# Minibinder designs against a Comamonadaceae 2-hydroxyacid dehydrogenase domain

The target is a D-isomer specific 2-hydroxyacid dehydrogenase catalytic domain-containing protein from Comamonadaceae.

Target sequence: MNATDISTGPVREPEQTFTGMRAVVLGATSELASAFASQRMENDLPIDVEIEPDGETERLPAALSGAQIAILAQGTLPIDIATQCSGLLHVIFLSGEPQNHADLKALENMGITPHTLSDPQPSTATGLADAAIEQCRRIVSPTGG

Starting binder sequence: QESYDELHILFEKEMKELRELLKKFSSDPALQEIYIEYIRFLREEMKEELEEFQKEEEKKKRKKRKKKKKKK

Computed backbone of the complex, before any changes:
Amino acid sequence: MNATDISTGPVREPEQTFTGMRAVVLGATSELASAFASQRMENDLPIDVEIEPDGETERLPAALSGAQIAILAQGTLPIDIATQCSGLLHVIFLSGEPQNHADLKALENMGITPHTLSDPQPSTATGLADAAIEQCRRIVSPTGG
Amino acid sequence: QESYDELHILFEKEMKELRELLKKFSSDPALQEIYIEYIRFLREEMKEELEEFQKEEEKKKRKKRKKKKKKK
């Protein structure tokens, strides 16, 4: 029985802190989805994970509804689809060859910032999820705390 | 603050309206370029507003942590 003082890092009250952003992982394998599920962010950034088959780009606007950050694991993001995603501000590419997944110049022309992973690229689902979450942290808190 | 969620809603509404204009004038490259630039501008403004909001929230959290340390 914990009758002790839990002021040293107790779970804060059920107050929800809204960061103003939501993220969606697109095209995740089951392994990558499990890696994201194992991670929790203190910044209250909701990260939804979609396991999408590659050929279904018409579902992307619905999957990205209300999201400001897209984490693209597999598949493509055509510019006409990105245009339909009115709230989208950032795309994080988990591939080492992001140009095969989207027109990076077209994204920048639409005001959507592309982000790539640093070299060397992580080779595990856990490493990829960690890198993607760290990039989300930079976007949400650009000055760092 | 709840007004921040309302800003997101209004911003997305305006972006949808511009997207409709892009579709309506899809065969006019000059208008396409104008609407794309305006869309880019609005996204850049939204990024700036979100960044300012995050700075304000971090400032409030740091004040709370300093009060906890002083209380000790």

All structures and binding effects described here are computational predictions rather than laboratory measurements.

Design 1. With I39L and K55E, predicted binding is worse than for the starting design. Both positions are in the binder's second helix, where I39 rests against target M110 and K55 only grazes target T143. The variant has no reliable pose, so its contacts are unknown. One edit moves a hydrophobic branch and the other reverses a charge, and either could be responsible. The starting design is kept.

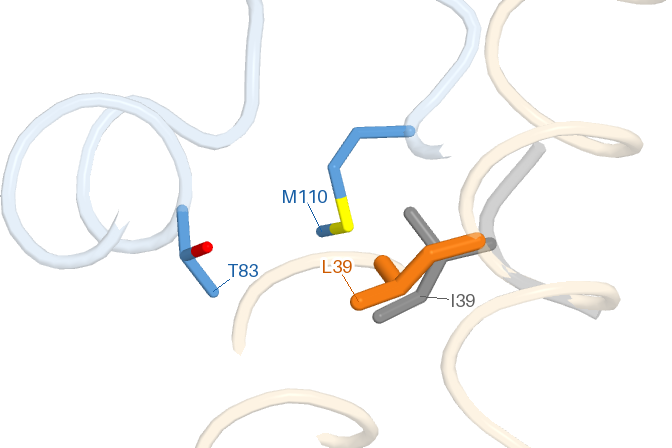
I39L laid onto the earlier pose near target T83 and M110, with the old side chain gray, the new one orange and target residues blue. Dashes in these pictures mark polar contacts in a single prediction; the text follows the consensus of the predictions, so the two can differ.

Design 2. Introduce I39Y and E51W, and what you get is a predicted decline in binding. Both put large rings on the second helix, replacing side chains that lie against target M110 and P142 respectively. The rings may be hard to accommodate, but the model again settles on no dependable pose to show this. Neither edit is kept.

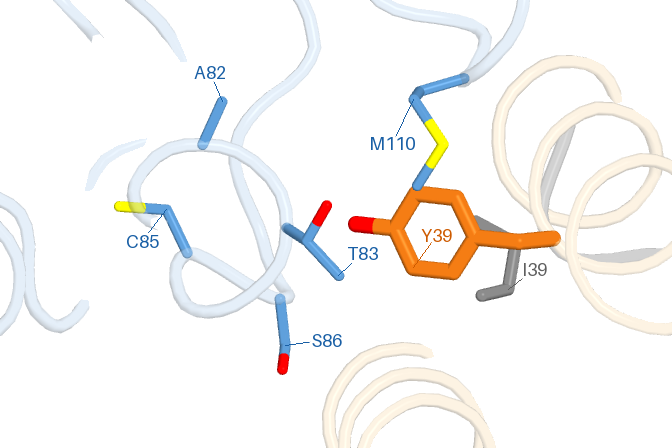
I39Y laid onto the earlier pose near target T83, S86 and M110.

Design 3. Under R19H and E57Y, interaction with the target is predicted to be favoured. In the first helix, H19 lies against target T83 and Q84 as arginine did. In the second, Y57 reaches target F18, where glutamate had no lasting contact. Pairing aromatic rings is a plausible source of the gain, though the edits are not tested separately. Binder H8 loses its hydrogen bond to the target G20 backbone. This becomes the best design so far.

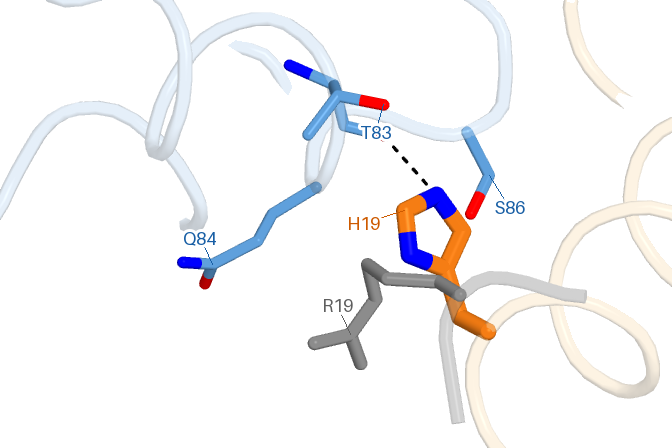
R19H beside target T83, Q84 and S86.

Design 4. The predicted affinity conferred by I36L and R43E trails that of the best design so far by a wide margin. Binder I36 touches target M110. Binder R43 hydrogen-bonds to the backbone of target C85, L88 and M110 while lying against L89, G111 and I112. Arginine can donate to several backbone carbonyls at once, whereas glutamate is shorter and would repel them. R43E is therefore the likelier cause, although no reliable pose emerges to confirm it. Both edits are dropped.

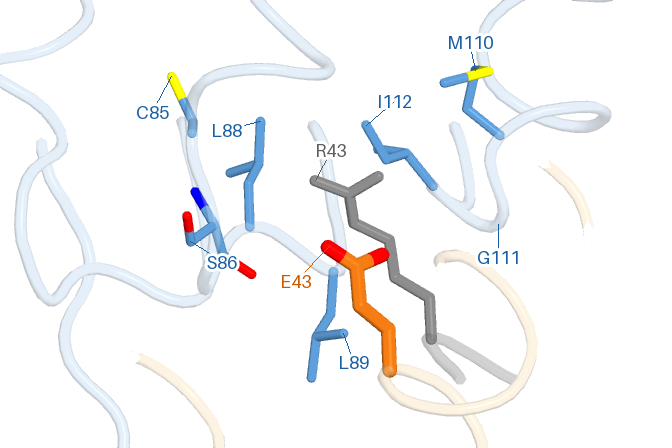
R43E laid onto the earlier pose among target C85, L88, L89, M110 and G111.

Design 5. As a variant of the best design so far, D5S with K61F is a stronger predicted binder. Neither original residue has a lasting target contact. S5, early in the first helix, just brushes target G20, and F61, late in the second, makes no steady contact. Elsewhere, binder H8 gains a hydrogen bond to the target G87 backbone, and binder E12 now touches and hydrogen-bonds to target S65. The benefit may be indirect, through the seating of the first helix. Both edits carry forward.

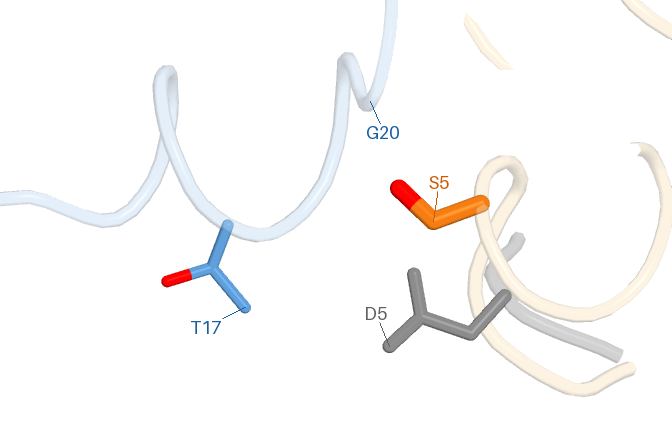
D5S near target T17 and G20.

Design 6. F11L with I34E is predicted to bind worse than the best design so far. In the first helix, F11 lies on target loop residues G87 and L89, and the smaller leucine loses that contact. Position 34 stays off the target with either side chain. Binder H8 also loses its hold on target G66 and Q68, although binder R43 adds a bond to the target T83 backbone. The ring at 11 may help support the first helix, but I34E could also contribute to the loss. Neither edit is kept.

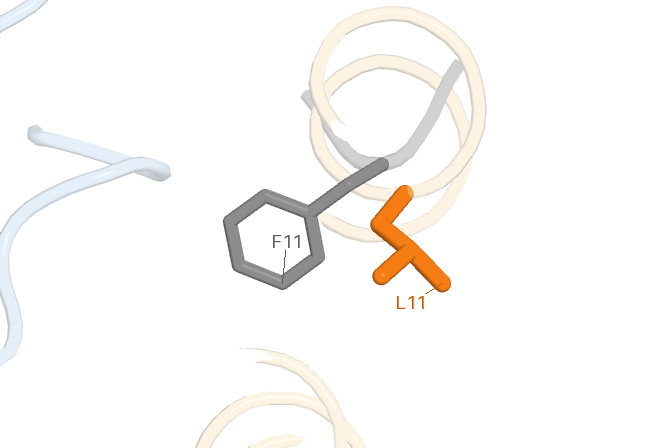
F11L, with the old binder laid onto the new pose and no target residue close enough to draw.

Design 7. Introduce H8I, E51K, Y57A and K70H, and the result is a predicted improvement in binding. H8 touches target G66, Q68 and G87 and hydrogen-bonds to the last two, while I8 only skims G20 and Q68. K51 exchanges glutamate's contact with target P142 for a hydrogen bond to the G144 backbone. A57 gives up target F18, and position 70, in a binder loop, stays off the target.

The pose shifts: binder Y4 bonds to the target T19 backbone and binder Q54 meets target P142, while Y4 leaves target Q68 and binder E12 leaves target S65. With so much lost, the contacts do not clearly explain the gain. All four edits carry forward.

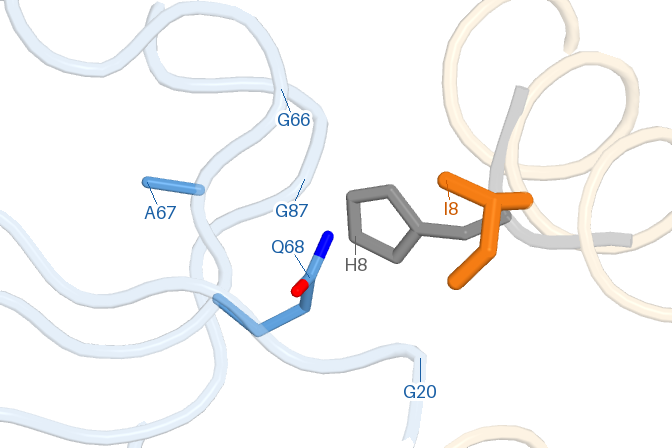
H8I near target G20, G66, Q68 and G87.

Design 8. Under M46I and F53W, both in the second helix, interaction with the target is predicted to be disfavoured. I46 rests on target L89 just as methionine does, and neither ring at 53 makes a lasting contact. Binder I8 gains target Q68, while binder K47 loses target H90. Flexible methionine may fit L89 better than branched isoleucine, but these small changes leave the cause open. The edits are dropped.

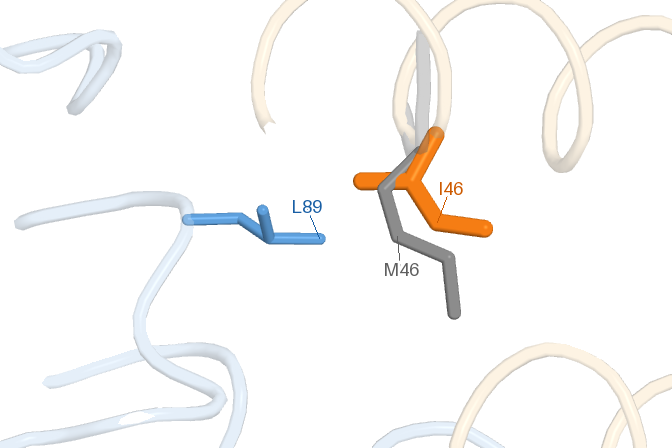
M46I against target L89.

Design 9. The predicted affinity conferred by K16L, K51E, F53R and K55E trails that of the best design so far. L16 sits more fully on target S86 than lysine does, and position 53 remains off the target. E51 trades the bond to the target G144 backbone for contact with P142, while E55 slips from P142 and only grazes T143. Binder Q54 gains a bond to the target V140 backbone, and binder Y4 loses target G20. Lysines may suit the exposed carbonyls of the target's tail better than glutamates, though neither reversal is isolated. None of the edits is kept.

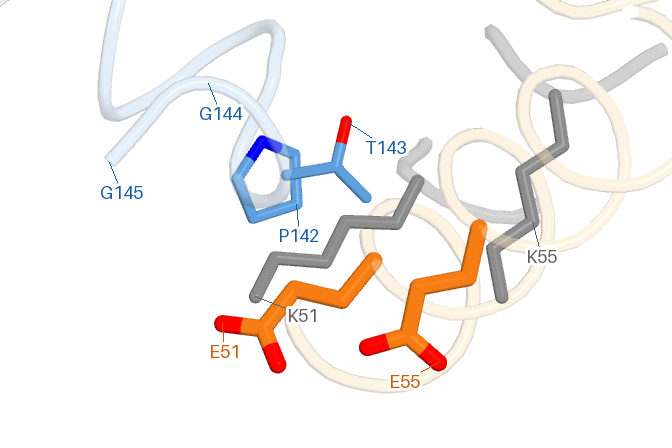
K51E and K55E beside target P142, T143, G144 and G145.

Design 10. As a variant of the best design so far, Y4D with K16G, L22A and L50V is a weaker predicted binder. D4 loses tyrosine's contacts with target T19 and G20, including the backbone hydrogen bond. G16 still grazes target S86, A22 loses a light touch on target T83 and M110, and V50 keeps target M21 while adding F18. The pose shifts, bringing binder M46 to target G87 and binder F53 to target T19, but pulling binder F11 off target G87 and L89 and binder Q54 off target P142. Smaller side chains and a helix-loosening glycine plausibly undermine the first helix. The edits are dropped.

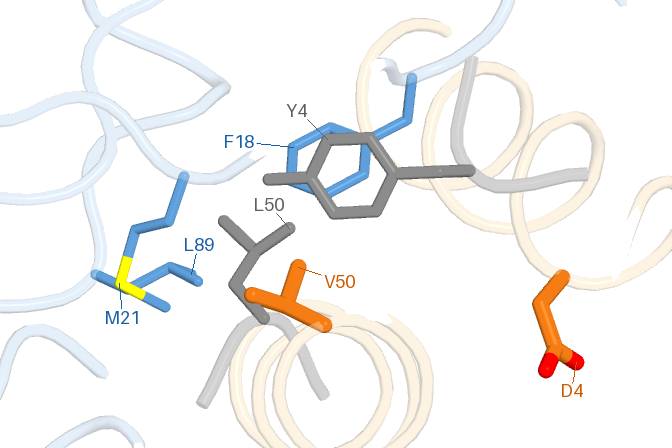
Y4D and L50V, with the old binder laid onto the new pose, near target F18, M21 and L89.

Design 11. R40S with F53V is predicted to bind about as well as the best design so far. In the second helix, R40 spans target N109, M110 and G111, whereas serine touches only M110. Position 53 has no steady contact either way, and binder Y4 loses its bond to the target T19 backbone. Arginine's reach at 40 thus seems dispensable in this setting. The best design so far is unchanged.

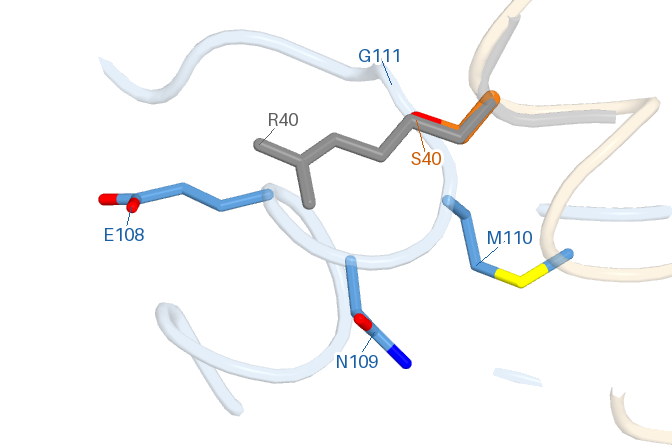
R40S near target N109, M110 and G111.

Design 12. Introduce Y4S and M15T into the first helix, and predicted binding declines. S4 hydrogen-bonds to the backbone of target T19 and G20 but lacks the ring that lies against them. T15 retains methionine's contact with target S86, and binder I8 gains target Q68. The added hydrogen bonding may not repay the surface lost with smaller side chains, and threonine is also less suited to a helix. Neither edit is kept.

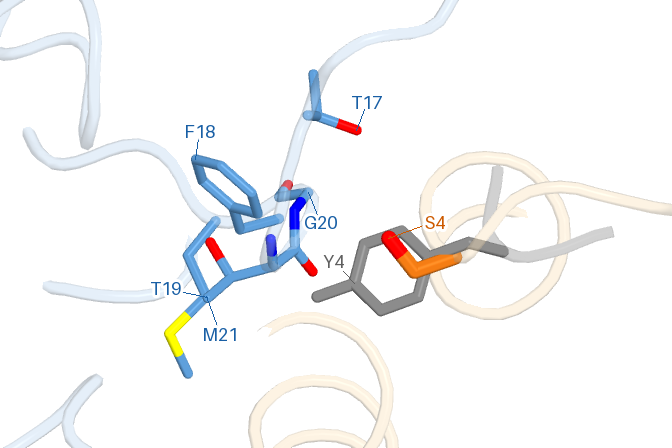
Y4S beside target F18, T19, G20 and M21.

Design 13. Under R40K and R43H, interaction with the target is predicted to be strongly disfavoured. K40 keeps target N109 and M110 but loses G111. H43 still bonds to the backbone of target L88 and M110, yet no longer reaches C85 or I112. Binder Y4, I36 and K47 also lose links to target T19, M110 and H90 respectively, while binder I8 gains target Q68. Since serine is tolerated at 40 in design 11, the shorter, largely uncharged histidine at 43 is the likelier problem. Both edits are dropped.

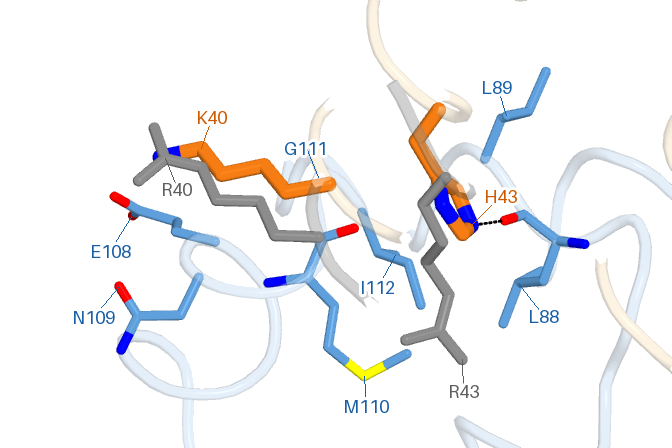
R43H and R40K near target L88, L89, N109, M110, G111 and I112.

Design 14. The predicted affinity conferred by I39M and A57Y exceeds that of the best design so far. M39 lies on target T83, where isoleucine lay on M110, and Y57 restores the aromatic contact with target F18. Binder H19 now hydrogen-bonds to target T83, binder L22 settles against it, and binder I36 gains target N109, although binder Y4 loses its bond to target T19. Flexible methionine may let both helices close around T83. Tyrosine at 57 also accompanies the gain in design 3, but it is not isolated in either case. Both edits carry forward.

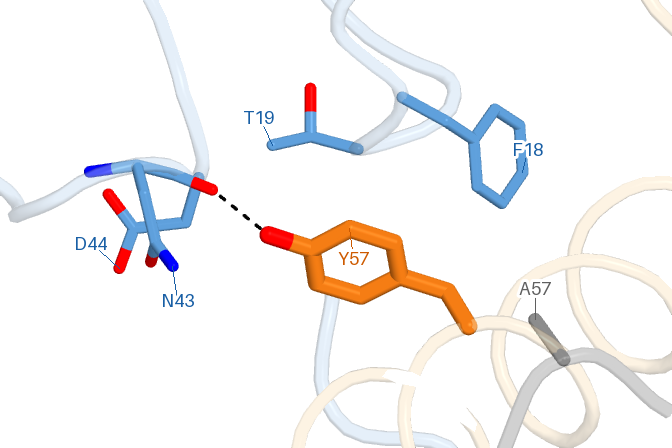
A57Y near target F18, T19 and D44.

Design 15. As a variant of the best design so far, L22F with I36V, E44D and K60Q is a weaker predicted binder. F22 stays on target T83, V36 stays on target N109 and M110, D44 still skims target G111, and position 60 remains out of contact. Binder E12 gains a bond to the target G66 backbone, and binder Y4 loses target G20. The contacts do little to explain the result, though valine and aspartate both favour helices less than the residues they replace. None of the edits is kept.

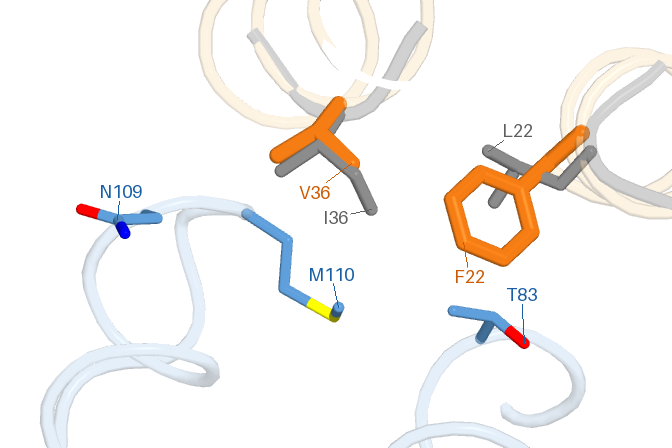
I36V and L22F near target T83, N109 and M110.

Design 16. E12Q with L22A, R40G and F53R is predicted to bind far worse than the best design so far. Q12 keeps glutamate's contacts with target S86 and G87. However, A22 leaves target T83, G40 only brushes target N109, M110 and G111, and R53 loses the contact that phenylalanine now has with target F18. Binder H19 loses its bond to target T83 and binder I36 comes away from target N109 and M110, while binder I8 gains target Q68. Lost hydrophobic contacts and a glycine within the helix probably combine to loosen the fit. The edits are dropped.

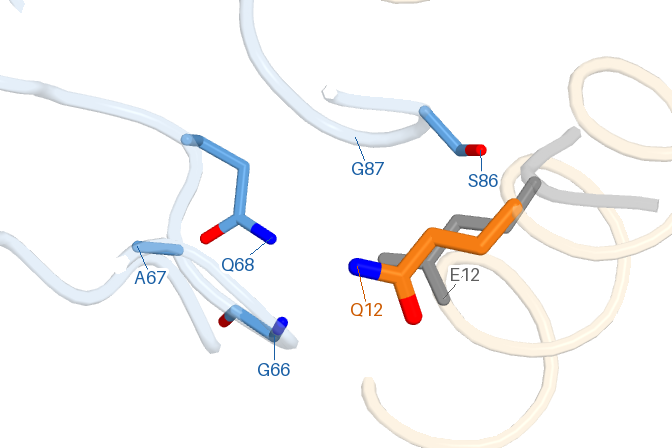
E12Q near target G66, Q68, S86 and G87.

Design 17. Introduce M39Y, E44D, K60M and F61L, and what you get is a large predicted decline in binding. Y39 keeps target T83 and adds M110, D44 still grazes target G111, and positions 60 and 61 stay off the target. No lost contact accounts for the drop. Tyrosine at 39 also appears in the weaker design 2, which suggests crowding, but E44D likewise recurs from design 15, so the cause is uncertain. None of the edits is kept.

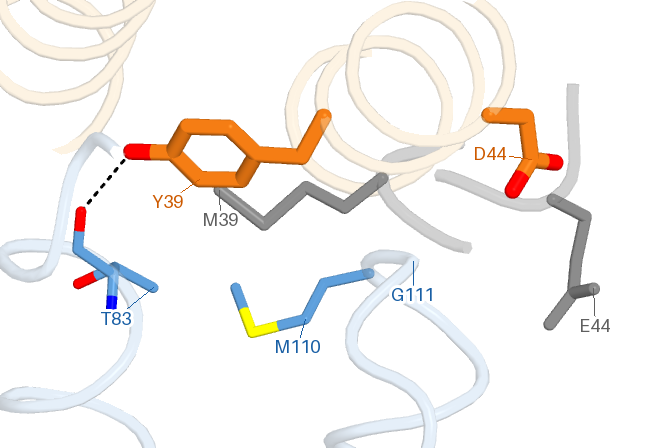
M39Y and E44D near target T83, M110 and G111.

The best design overall is design 14, which carries D5S, H8I, R19H, I39M, E51K, E57Y, K61F and K70H. It has a confidently modelled interface and is predicted to bind far better than the starting design.

Final binder sequence: QESYSELIILFEKEMKELHELLKKFSSDPALQEIYIEYMRFLREEMKEELKEFQKEYEKKFRKKRKKKKHKK

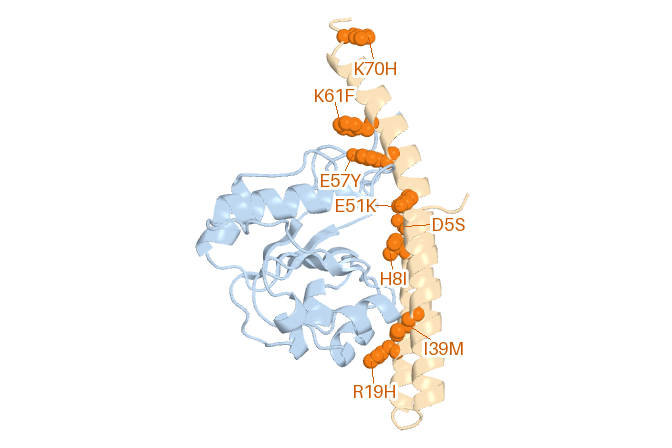
The whole final complex, with the target pale blue, the binder pale orange and the side chains that differ from the start as orange spheres.

The predictions favour a two-helix binder with arginine at 43, long enough to bond to the backbone of target C85, L88 and M110. Beside it, binder F11, M46 and K47 cover target L89, and K47 hydrogen-bonds to target G111 and T113. Around target T83, they favour histidine at 19 as a hydrogen-bond partner, with leucine at 22 and flexible methionine at 39. Binder I36 supplies a hydrophobic contact to target N109 and M110, and binder M15 covers target S86. At the other end, they favour aromatic Y4, F53 and Y57 around target F18, binder L50 on target M21, and lysines at 51 and 55 near the target's tail.

The predictions argue most strongly against replacing binder R43. They also disfavour variants with tyrosine at 39, smaller residues at 4, 11 or 22, glutamate at 55, aspartate at 44, or glycine within a helix. Position 40 appears to tolerate serine. Every design combines edits, so each of these preferences is an inference, and an added contact alone does not reliably signal better predicted binding.